User: The target is transcription antitermination factor NusB from Alphaproteobacteria.

Target sequence: MSRVTEEKQNKAQKPSAKARKTAARLLASQAVYQSSLNEQPLKDVAKEYLDHRIGMEVDGEELVAANKELFSRILTGIAENKSDIGHVVQANLKIDGKRTEPLIKAILMCAAYELFACHDTDKGIIINDYLNVAHAFFDQKEVNLMNGILDAVAKALRDN

Starting minibinder sequence: QSFSYEDFKNPKFLGALQFFLIYKQMSEERSKEIIKKLDPEVIKIIEFLAKKSGNEELLEILR

All structures and effects on binding here are computational predictions, not measurements.

The first trial is L14S/F19W/L21A, in binder helix 2. L14 rests against target Q30, F19 against target L63, and L21 against target L26, N132 and V133. Does this make the association less stable?

Model: No, the predicted association becomes far more stable, and this design becomes the reference. S14 hydrogen-bonds to target Q30 and touches R53, W19 meets target M56, and A21 nestles against target T22 and A23. The binder shifts, gaining contacts with target L103 and N38 while losing others, including its K12 salt bridge to target D59. Smaller side chains may let the helix settle closer, but no single mutation can be credited.

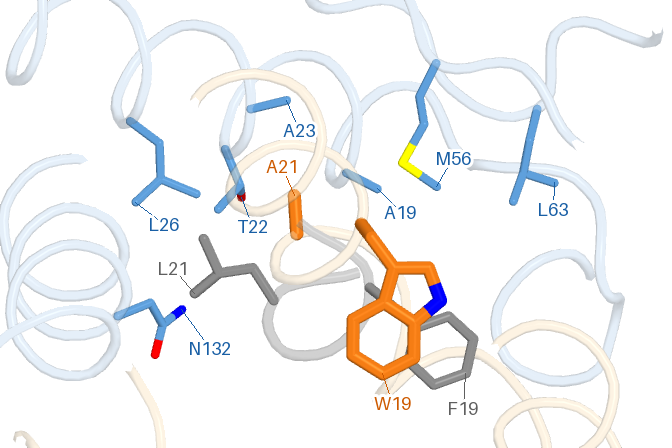
L21A and F19W near target T22, A23, L26, M56 and L63, with old side chains gray, new ones orange and target residues blue. Here and below, any dashes link polar atoms that lie close in one sampled model; some don't hold up in repeat predictions, and the text doesn't count them.

User: Binder A21 touches target T22 and A23, Q25 hydrogen-bonds to target S16, and loop residue L38 contacts target M56. How does A21V/Q25R/L38R change affinity?

Model: It probably lowers it sharply, and no reliable binding arrangement is predicted. Crowding at position 21, lost hydrogen bonds or a charge beside methionine could each contribute.

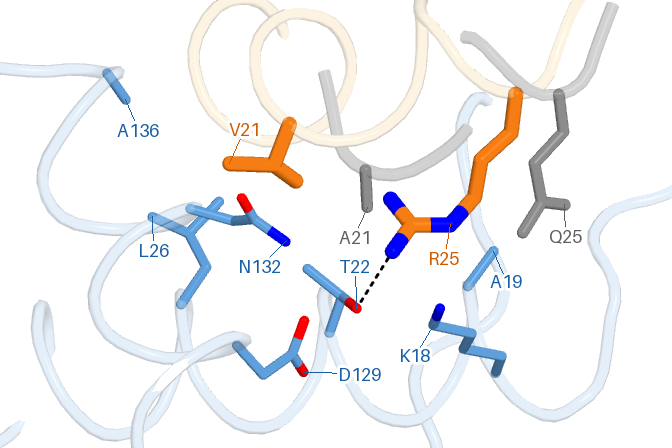
Q25R and A21V near target K18, A19, T22 and D129.

User: How does A21E alone, at that helix 2 site facing target T22 and A23, alter recognition?

Model: Predicted recognition worsens greatly, leaving the binder's placement uncertain. A snug site that suits alanine probably cannot bury a charged carboxylate.

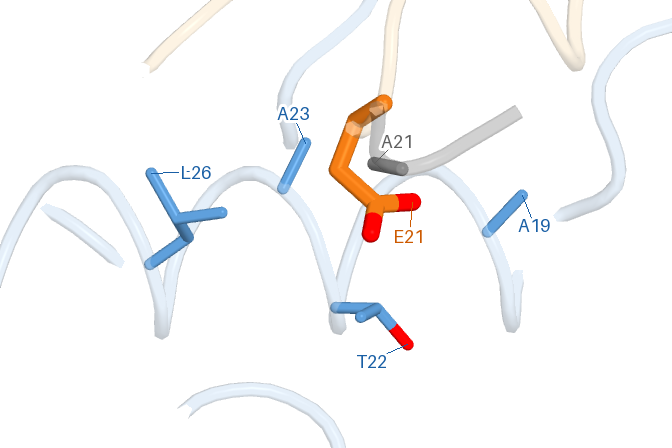
A21E beside target A19, T22, A23 and L26.

User: In helix 2, L17 contacts target L26, L27, Q30 and F137, and I22 target P15, L63 and V64. In helix 4, S53 meets target F137 and F138. Is L17I/I22M/S53L a better, worse or equivalent binder?

Model: A far worse binder, by prediction, with no dependable pose. Reshaping the hydrophobic side chains or enlarging the serine may spoil the fit, though their effects cannot be separated.

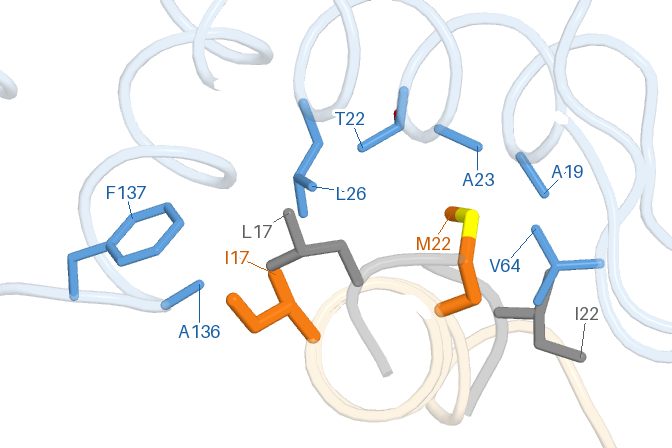
I22M and L17I near target T22, L26, V64 and F137.

User: Y5 in helix 1 contacts target L37 and hydrogen-bonds to N38, F20 touches target A136, and R30 in helix 3 touches target Q13. Does Y5L/F20D/R30T push affinity up or down?

Model: Down, steeply, in the prediction, and the complex becomes uncertain. Losing tyrosine's hydrogen bond and putting aspartate against a nonpolar alanine are both plausible costs.

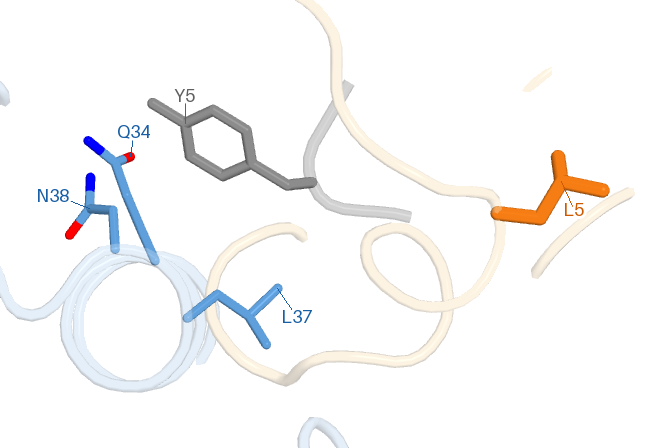
Y5L, overlaid on the reference pose, with target Q34, L37 and N38.

User: P11 in helix 2 only grazes target R53. Is P11I an upgrade over the reference?

Model: No, it is a large predicted downgrade, without a convincing pose. So faint a contact does not explain this; proline may instead help shape the start of the helix.

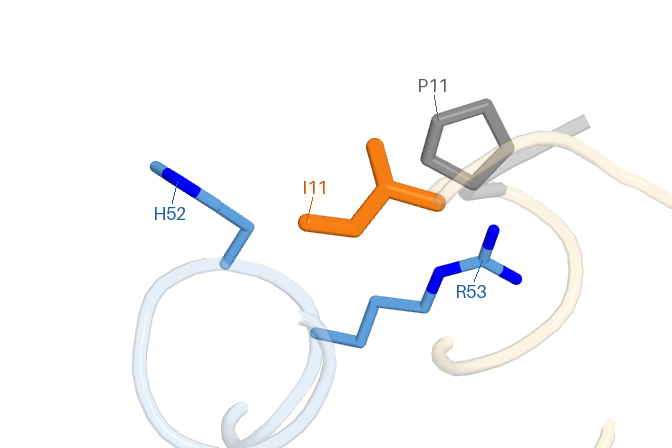
P11I, overlaid on the reference pose, with target H52 and R53.

User: F13, also in helix 2, makes only marginal contact with target Q30. Does F13L make the association less stable?

Model: Yes, the modelled association is far less stable and its geometry unclear. The interface contacts offer no explanation, though the ring might support the binder's own fold.

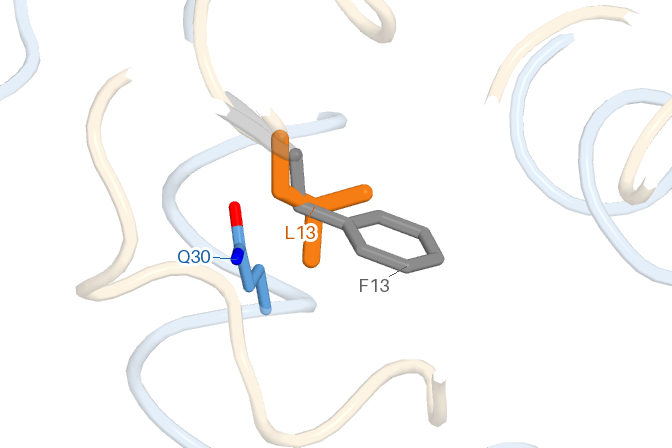
F13L, overlaid on the reference pose, with target Q30.

User: Loop residue S4 brushes target Y33, and F20 touches target A136. F8 in helix 1 lies against target Q30, Y33, L103 and F137, its backbone hydrogen-bonded to R53. How does S4Q/F8L/F20L change affinity?

Model: Expected affinity drops greatly, and no trustworthy pose emerges. Leucine may fill F8's largely hydrophobic site poorly, but the other mutations could also be responsible.

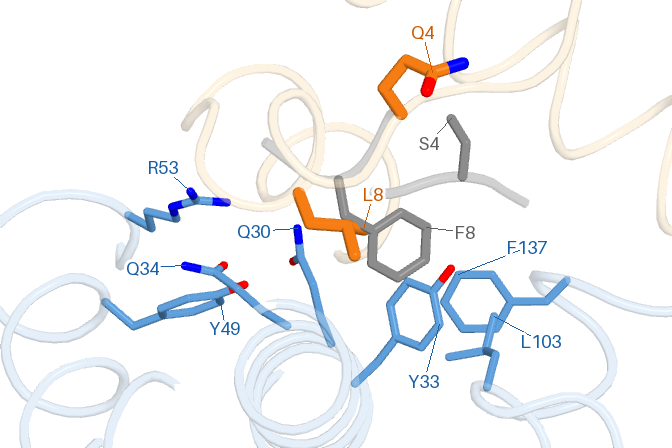
F8L and S4Q, overlaid on the reference pose, with target Q30, Y33, L103 and F137.

User: S14 in helix 2 hydrogen-bonds to target Q30 and leans on R53. How does restoring leucine with S14L alter recognition?

Model: Computed recognition becomes much worse, with no settled placement. This reversal isolates position 14 and suggests that the shifted interface depends on serine's small size, its hydroxyl, or both.

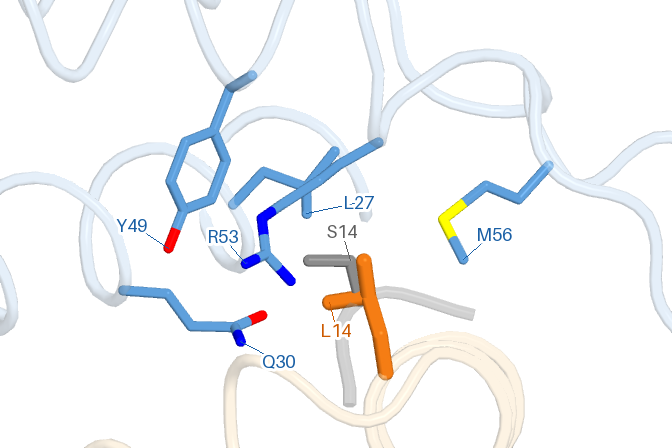
S14L near target L27, Q30, Y49, R53 and M56.

User: Binder L38 reaches target M56 from a loop. Evaluate L38V: better, worse or equivalent?

Model: It is predicted to be a much worse binder and cannot be placed reliably. Valine remains hydrophobic but may be too short to reach the methionine.

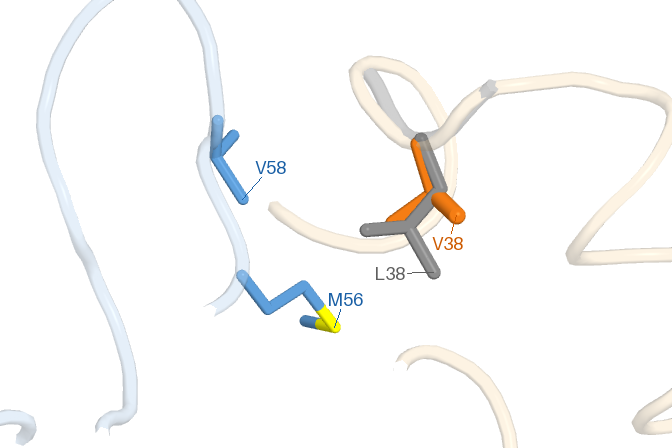
L38V, overlaid on the reference pose, with target M56 and V58.

User: Q18 in helix 2 sits among target L27, I54, G55 and V64, hydrogen-bonding to the backbone of R53, G55 and A66. Does Q18I push affinity up or down?

Model: Far down, according to the prediction, with the pose left in doubt. Isoleucine's side chain cannot form hydrogen bonds, so those target backbone groups probably lose their partner.

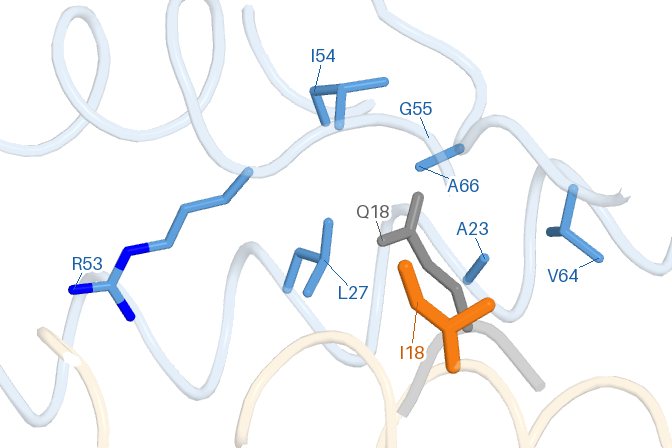
Q18I, overlaid on the reference pose, with target L27, R53, G55 and A66.

User: Loop residue F3 contacts target L103 and F137, and its backbone hydrogen-bonds to Y33. P11 grazes target R53, and R30 touches target Q13. Is F3M/P11W/R30T an upgrade?

Model: No, it is a severe predicted downgrade, lacking a clear binding mode. Losing the aromatic ring or proline's rigidity could matter, and R30T's share is unknown.

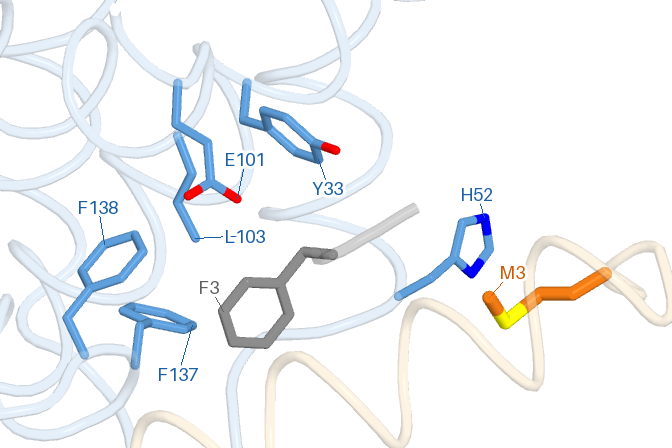
F3M, overlaid on the reference pose, with target Y33, L103 and F137.

User: Y5 in helix 1 rests on target L37 and N38, hydrogen-bonding to the latter. Does Y5T make the association less stable?

Model: Yes, predicted stability falls sharply, and the arrangement is uncertain. Threonine keeps a hydroxyl but probably lacks the reach and broad surface of tyrosine.

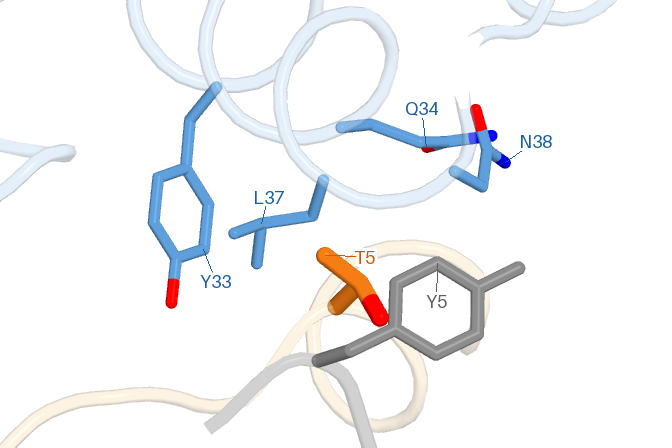
Y5T, overlaid on the reference pose, with target Y33, Q34, L37 and N38.

User: How does F3L alone, at the binder's loop contact with target Y33, L103 and F137, change affinity?

Model: It is expected to lower it greatly, with no credible pose. Hydrophobicity alone seems insufficient here, where a flat ring may fit better.

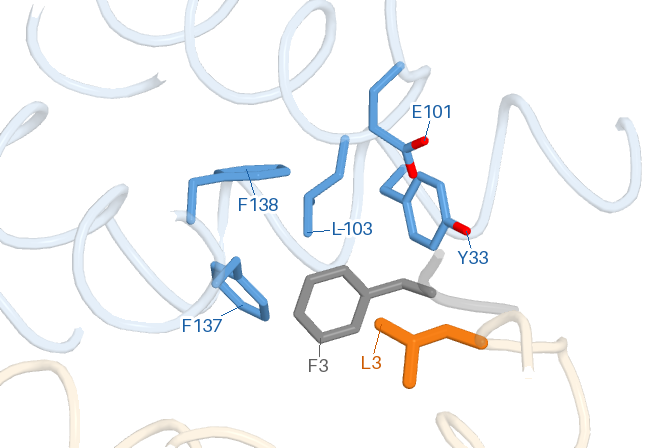
F3L near target Y33, L103, F137 and F138.

User: G15 in helix 2 scarcely reaches target M56. How does G15V alter recognition?

Model: Predicted recognition improves, and this design becomes the reference. V15 presses against target M56, while binder S14 gains a hydrogen bond to target R53. Valine probably fills space that glycine leaves empty, and may also steady the helix.

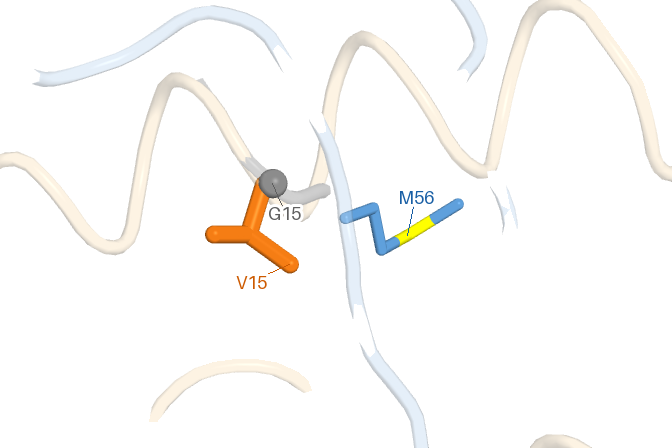
G15V beside target M56.

User: Loop residue N10 skims target Q30 and R53, Q25 in helix 2 hydrogen-bonds to target S16, and V42 in helix 4 has no consistent target contact. Is N10D/Q25S/V42I better, worse or equivalent?

Model: Far worse in predicted binding, with no reliable pose, so the reference stands. Serine may be too short to reach target S16, although the other mutations cannot be excluded.

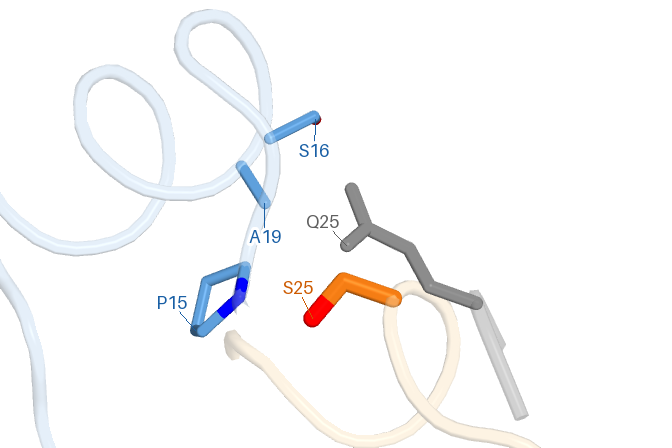
Q25S near target P15, S16 and A19.

User: Which design is best overall?

Model: The one carrying L14S/G15V/F19W/L21A, which is predicted to bind far better than the start, with a confidently modelled interface.

Final sequence: QSFSYEDFKNPKFSVALQWFAIYKQMSEERSKEIIKKLDPEVIKIIEFLAKKSGNEELLEILR

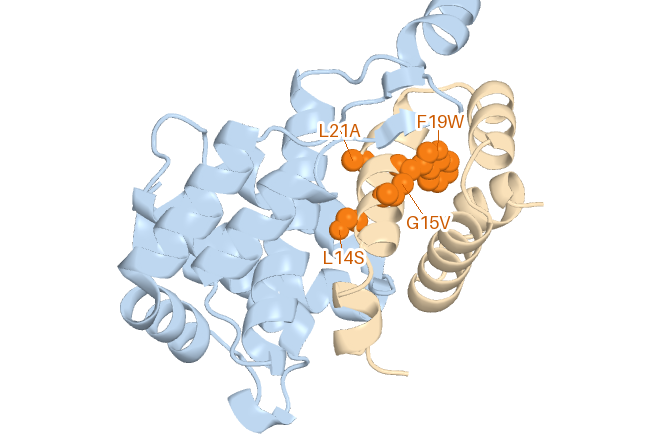
The final complex, with the target pale blue, the binder pale orange and side chains that differ from the start as orange spheres.

User: What does this target want from a binder?

Model: The predictions favor aromatic rings near the binder's N-terminus: F3 and F8 against target Y33, L103 and F137, and Y5 reaching target L37 and N38.

Along helix 2, they favor a mix of polar and nonpolar side chains. A small S14 hydrogen-bonds to target Q30 and R53, Q18 to the target backbone, and Q25 to target S16. Hydrophobic V15 and W19 cover target M56, L17 lies against target L26, L27 and F137, and a compact A21 fits beside target T22 and A23. The evidence is less direct for binder positions 8, 17, 19 and 25, which change only in combinations.

The predictions argue against shrinking the aromatics at binder positions 3 and 5, putting hydrophobic residues at 14 or 18, placing a negative charge at 21, or shortening L38. They also favor keeping binder P11 and F13, even though both hardly meet the target.